Client: The target is an acetyltransferase (GNAT) domain protein from the Terrabacteria group: MDYQEFGPERALEAIEIYGRNGWQDYLSQRDLIGRALDASLYTLGAFDGGRLAGFVRCVGDGTFVVLVQDLIVDPSYWRQGIGGTLLAHASQRFSQVPHFLLLTDEADGRANAFYQAMGMVTNDHGWDVAAYFRPRGRLLGA

The starting nanobody, numbered sequentially, is: QVQLVESGGGLVQPGRSLRLSCAASGYTIKNQVMAWYRQAPGKQRELVASIVTAELTNYADSVKGRFTISRDNGKNTVYLQMNSLKPEDTAVYYCNVVMDDYWGQGTQVTVSS

Here is the predicted structure of the unmutated complex.
């Protein structure tokens, strides 16, 4: 498995991976995915002989704030360590950034166990911050 | 076939040490978040320690300063050094690949005078 950054040139492959994972909100706006990739701070792909097996996509300034927006693996490649490796690379790349954050479904016990095992905390564990959202729906990717 | 095999458990007196090992086969642990969990009878399974890198580890408050998680990528093995053992540490200890949800069968640790 080769890990390499990529951009909008692989938008069609990213769209296929969103689709195979049932991420319908991304598919309903597929014309914007190339633009999102082009604007992203860091998009690292896992490649199996040139085939995109999964990716992590981070947005932010890379200095004060990084948000991990997508961590996604093609279902045929699940449980082979790809997701964990992608996130490990992103975490190490931005290890000095004070605001390194993500959003995940509260009901996703596996994802939450993983982020807790990485030493991450939710905002209700002694952090003096609140998170505010406009109620326009959720686009969770981690 | 992915397999995690824990070893090194046993019966020891309070204040003694044990070193647990978790050898992985069919799965490469390099760059993975690896964890030790424990479960005492009648209690929920709890996170004891986790390792992302040699410099990025996390511990339950009840074991900080006594337990150390480490990894040898060349042996594809994760370790838990348990010092100053207490009766409260008595449990079955499980090795876990957190993201991909692989578990070992567990090893019993019993701390009794």
């Amino acid at each position: 498995m080769d890990y390499q950054e990529f951009g909008p040139e692989r938008a069609l492959e990213a769209i296929e991976i969103y689709g195979r994972n049932g991420w319908q909100d991304y598919l309903s706006q597929r014309d914007l995915i190339g633009r999102a990739l082009d604007a992203s701070l860091y998009t690292l792909g896992a490649f199996d002989g040139g085939r995109l097996a999964g990716f992590v996509r981070c947005v932010g300034d890379g200095t004060f704030v990084v948000l991990v927006q997508d961590l996604i693996v093609d279902p045929s490649y699940w449980r082979q360590g790809i997701g964990g490796t992608l996130l490990a690379h992103a975490s190490q790349r931005f290890s000095q950034v004070p605001h390194f954050l993500l959003l995940t479904d509260e009901a996703d016990g596996r994802a939450n166990a993983f982020y807790q095992a990485m030493g991450m905390v939710t905002n209700d564990h002694g952090w003096d911050v609140a998170a505010y959202f406009r109620p326009r729906g959720r686009l969770l990717g981690a | 076939q992915v397999q995690l095999v824990e070893s090194g458990g046993g019966l020891v007196q309070p204040g003694r040490s044990l070193r647990l090992s978790c050898a992985a086969s069919g799965y490469t642990i390099k760059n993975q978040v690896m964890a030790w969990y424990r479960q005492a009878p009648g209690k929920q399974r709890e996170l004891v320690a986790s390792i992302v890198t040699a410099e990025l580890t996390n511990y339950a408050d009840s074991v900080k300063g006594r337990f150390t998680i480490s990894r040898d990528n060349g042996k594809n093995t994760v370790y838990l050094q348990m010092n100053s053992l207490k009766p409260e540490d008595t449990a079955v200890y499980y090795c876990n690949v957190v993201m991909d949800d692989y578990w070992g069968q567990g090893t019993q640790v019993t701390v009794s005078s």

Consultant: Every structure and every effect on binding discussed here comes from computation, not measurement.

Client: What does Y102D do in the binder's CDR3?

Consultant: It is predicted to be very harmful. Y102 rests against the target's R79 and hydrogen-bonds to its backbone. Aspartate might seem a natural partner for arginine, but this variant cannot be placed reliably on the target, so its contacts are unknown. The starting design remains the parent.

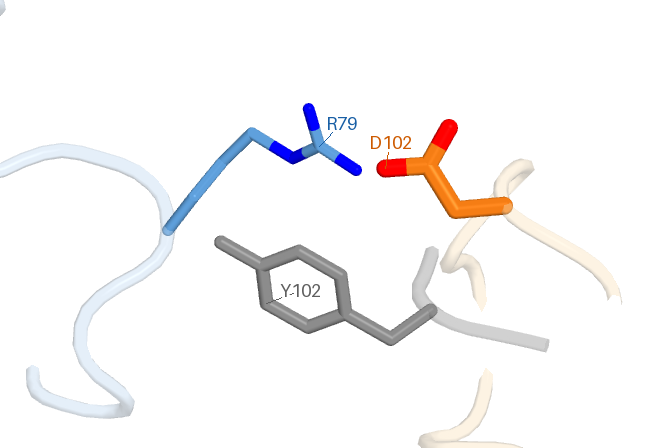
Y102D is overlaid on the parent's pose near target R79, with the old side chain gray, the new one orange and the target blue. In every panel, a dashed line is a polar contact in that particular model; the text follows the consensus of the predictions, so the two can differ.

Client: How about L56M, in CDR2?

Consultant: It is predicted to be harmless, with no real gain. Leucine has no consistent partner, while methionine reaches the target's S91. Elsewhere, binder V98 loses touch with target A113. The mutation is not kept.

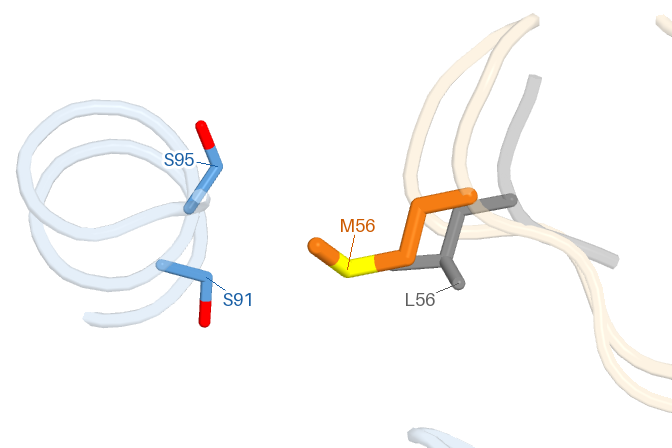
L56M is shown with target S91 and S95.

Client: What happens with M99E/Y102D in CDR3?

Consultant: This variant is a better predicted binder and becomes the parent. M99 lies against target G83, G84 and F114. E99 stays there, adding contact with G81 and hydrogen bonds to the backbone of G83 and G84, while its own backbone bonds to R110. Those glycines sit near the start of a helix, where exposed backbone NH groups often welcome a carboxylate. D102 forms a salt bridge with target R79, and binder Q32 shifts from G81 and T85 to R79's backbone. Since Y102D alone fares badly, E99 seems to supply the anchoring that makes it workable.

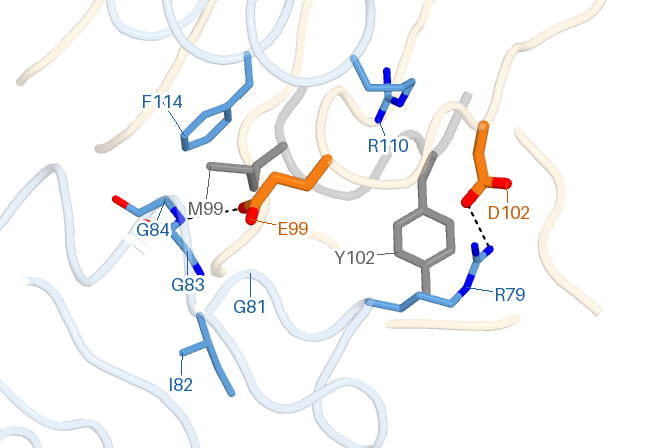
M99E/Y102D is shown with target R79, G81 to G84, R110 and F114.

Client: And D100N, in the same loop?

Consultant: It is expected neither to help nor to hurt. Either residue leans on the target's R79, suggesting that this charge is dispensable here. The parent keeps D100.

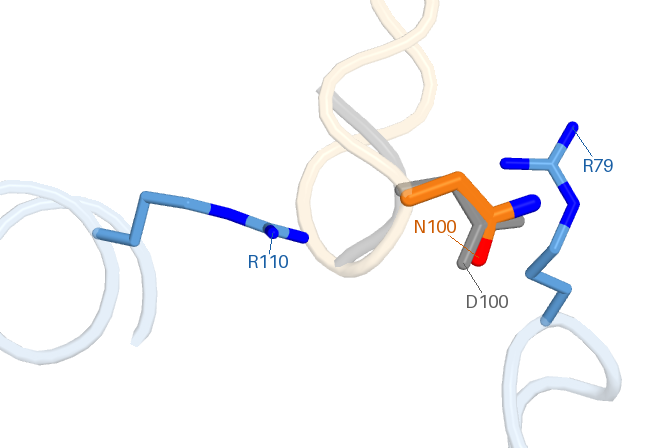
D100N appears beside target R79 and R110.

Client: What about N58F in CDR2?

Consultant: It is predicted to be helpful and is carried forward. N58 touches target G119 and hydrogen-bonds to the backbone of A117. Phenylalanine gives up that bond but covers both M118 and G119. Burying this largely nonpolar surface probably outweighs the polar contact.

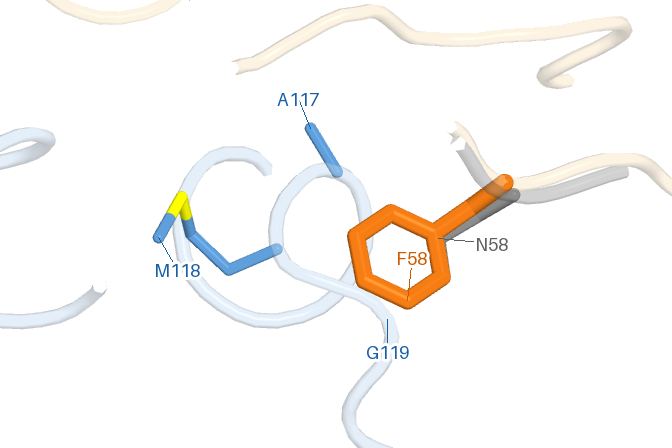
N58F is shown with target A117, M118 and G119.

Client: How does D101Y in CDR3 fare?

Consultant: It is expected to hurt, so D101 stays. Tyrosine still touches target R110 but cannot replace the aspartate's salt bridge. Binder E99 also loses its contacts with G83 and F114 and its bond to G84, so part of the cost may come from unsettling that anchor.

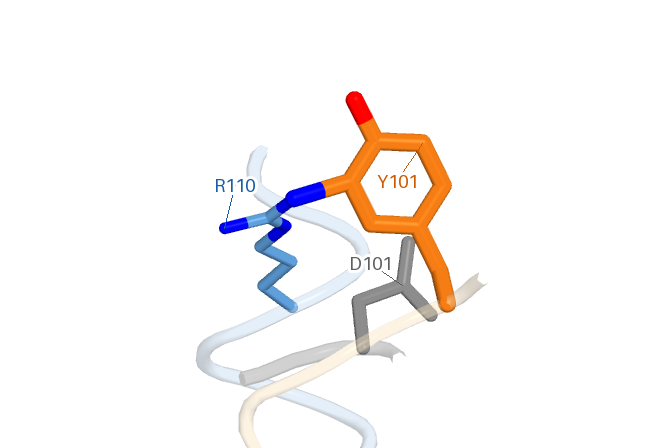
D101Y appears beside target R110.

Client: What does Y27N/Q32K do in CDR1?

Consultant: The variant is expected to be a stronger binder and is the new parent. Y27 only grazes target R79, and N27 has no lasting contact. K32 keeps the glutamine's bond to R79's backbone and also lies against Q80. Binder D100 gains a backbone hydrogen bond to R79, while E99 loses contact with G83. The fit around this target loop may be closer, but neither mutation can be credited alone.

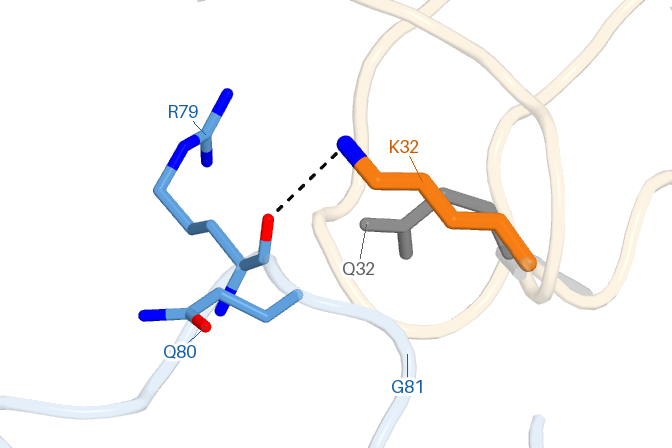
Q32K is shown with target R79, Q80 and G81.

Client: And V33L/D101R, spanning CDR1 and CDR3?

Consultant: That is a much poorer predicted binder, and it is dropped. V33 touches target M118, and leucine also reaches F114 and A117. R101, however, puts a positive charge beside target R110, where aspartate sits in the parent. Binder L47 loses Q116, and E99 loses G81. Repulsion is a plausible cause, though crowding by leucine could contribute.

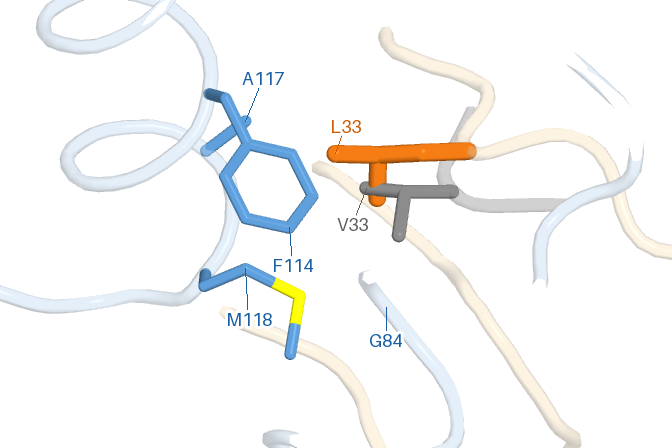
V33L is shown with target G84, F114, A117 and M118.

Client: What if F58N restores the CDR2 asparagine?

Consultant: It is predicted to be harmful. The hydrogen bond to target A117 returns, but contact with M118 goes. This again suggests that covering the methionine matters more, and F58 stays.

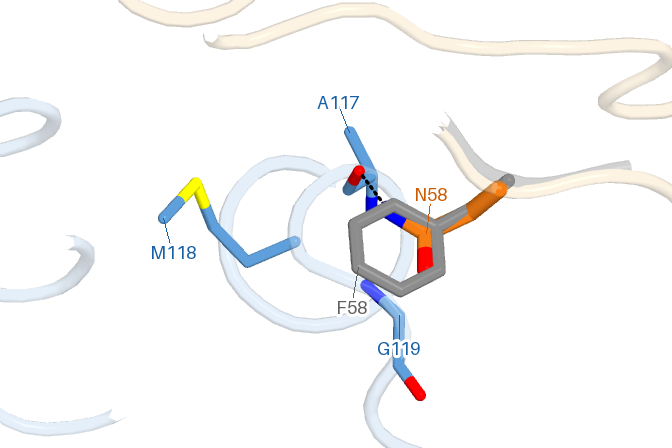
F58N appears with target A117, M118 and G119.

Client: How about E99Q/D100E in CDR3?

Consultant: The pair is expected to hurt badly and is not kept. In the parent, E99 engages target G81, G84, R110 and F114, while D100 holds R79. The variant has no dependable bound arrangement to compare. Removing the charge at the helix start is a reasonable suspect, but the longer side chain at 100 is not tested separately.

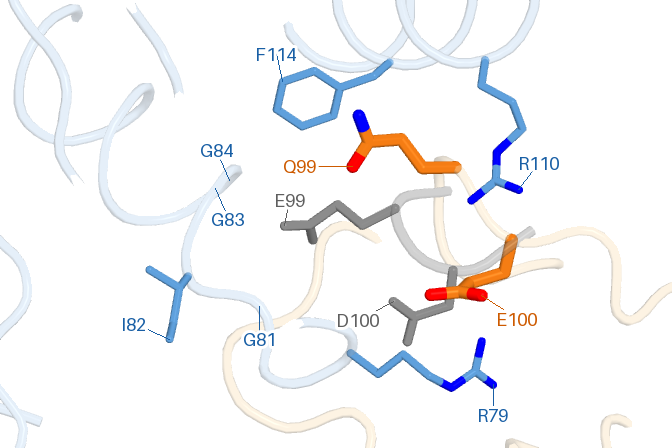
E99Q/D100E is overlaid on the parent's pose with target R79, G81 to G84, R110 and F114.

Client: What about K32Q/F58N, in CDR1 and CDR2?

Consultant: This is expected to be a weaker binder, so the parent stands. Q32 keeps the bond to target R79 but loses Q80, and N58 again trades M118 for a bond to A117. Binder D100 loses its backbone bond to R79, although E99 regains G83. F58N is already unfavorable alone, leaving the share of K32Q unclear.

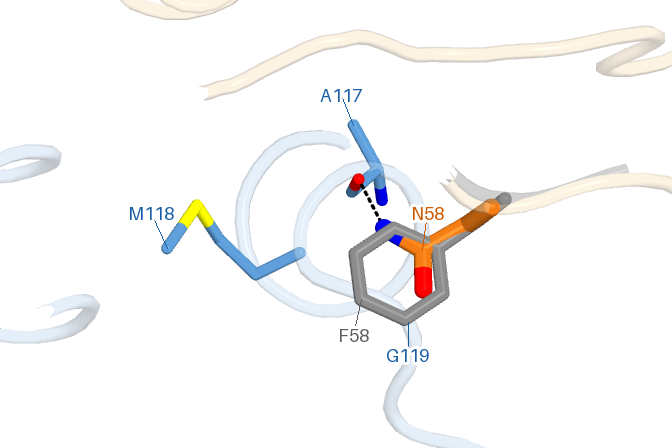
F58N is drawn with target A117, M118 and G119.

Client: What does L56M in CDR2 do on the current parent?

Consultant: Here it is expected to help, and it is adopted. L56 only brushes target A88, whereas methionine settles against A88 and Q92, a helical turn apart. On the starting design it meets S91 with no benefit, so the intervening mutations may position its long, flexible side chain more usefully.

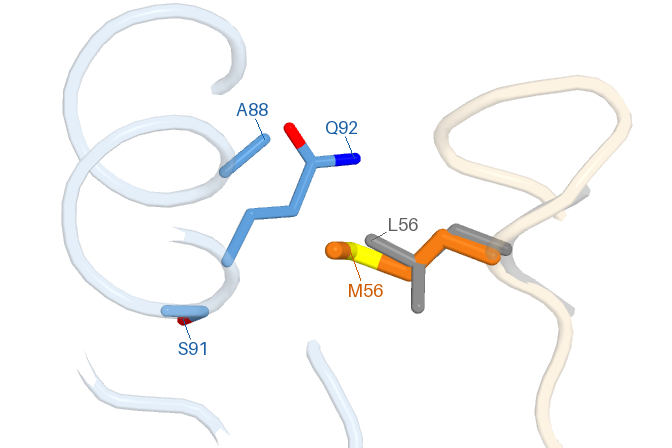
L56M is shown with target A88, S91 and Q92.

Client: And K32Q/D102Y, in CDR1 and CDR3?

Consultant: Together they are predicted to be very harmful, and neither is kept. Q32 loses target Q80, and Y102 replaces the salt bridge to R79 with a hydrogen bond. Binder E99 also loses G81, and D100 its backbone bond to R79. The hold on this whole loop appears to loosen, though the two mutations cannot be separated.

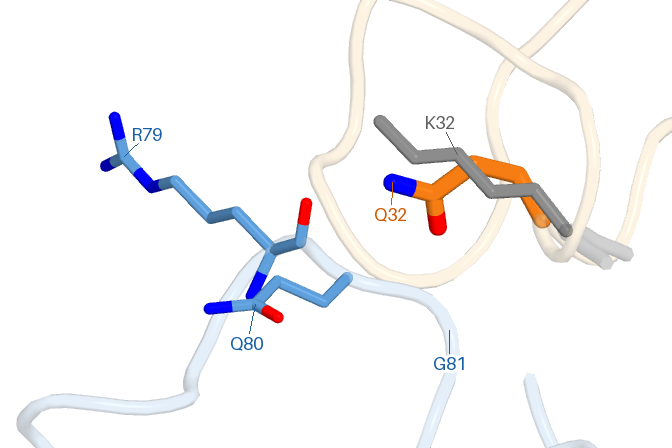
K32Q appears with target R79, Q80 and G81.

Client: How does V98L in CDR3 fare?

Consultant: It is expected to be a far weaker binder, so V98 stays. Valine sits against target F114 and A117, and leucine adds M118. Yet binder D102 loses its salt bridge to R79, while D100 swaps its backbone bond to that arginine for a salt bridge. The extra bulk may displace the rest of CDR3.

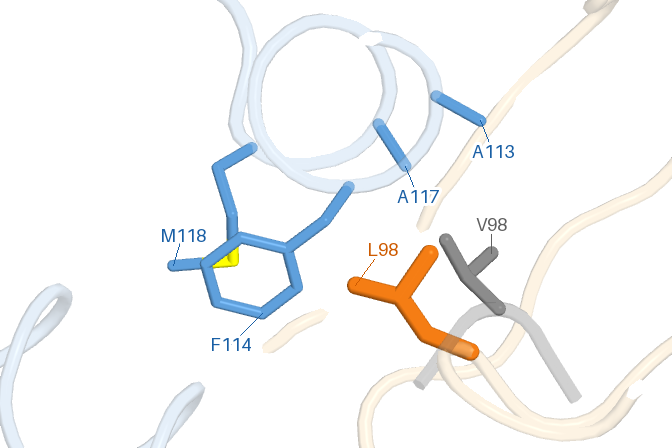
V98L is shown with target A113, F114, A117 and M118.

Client: What about N31L/F58Q, in CDR1 and CDR2?

Consultant: It is a much poorer predicted binder and is set aside. Either residue at 31 only skims target G81 and T85. Q58 still meets M118 and G119, so the local contacts do not explain the drop. Elsewhere, binder M56 loses Q92, and E99 its backbone bond to R110. A polar amide may substitute poorly for the ring, but N31L could also matter.

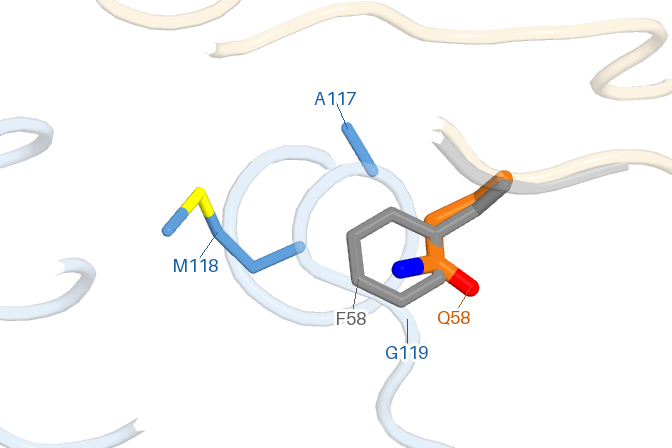
F58Q is shown with target A117, M118 and G119.

Client: Which design is best overall?

Consultant: The one carrying Y27N/Q32K/L56M/N58F/M99E/Y102D, a far better predicted binder than the start, with a confidently modelled interface: QVQLVESGGGLVQPGRSLRLSCAASGNTIKNKVMAWYRQAPGKQRELVASIVTAEMTFYADSVKGRFTISRDNGKNTVYLQMNSLKPEDTAVYYCNVVEDDDWGQGTQVTVSS

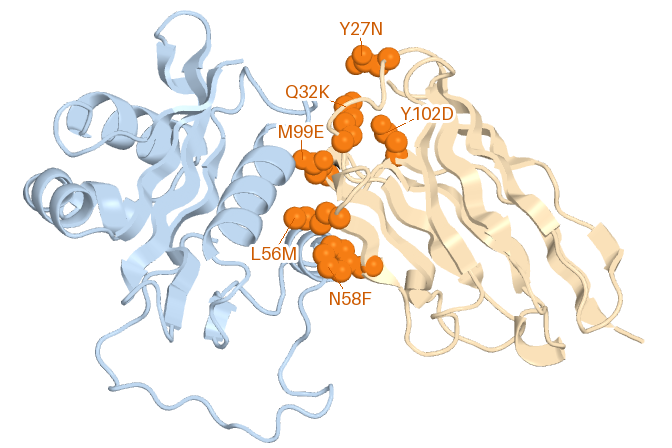
The final complex shows the target in pale blue and the binder in pale orange, with side chains that differ from the start as orange spheres.

Client: What does this target want from a binder?

Consultant: The predictions favor an acidic CDR3: E99 at the helix start around target G84, D101 beside R110, and D102 paired with R79, provided E99 is present. Position 100 accepts aspartate or asparagine. K32, introduced together with N27, lies along the target's R79 and Q80.

They also favor nonpolar side chains on the neighboring surface: F58 over target M118 and G119, M56 against A88 and Q92, and a compact V98 against F114 and A117. They argue against leucine at 98, tyrosine at 101 and asparagine at 58. With less certainty, because the evidence comes from paired mutations, they also discourage a positive charge facing target R110 and removing the charge at binder position 99 or 102.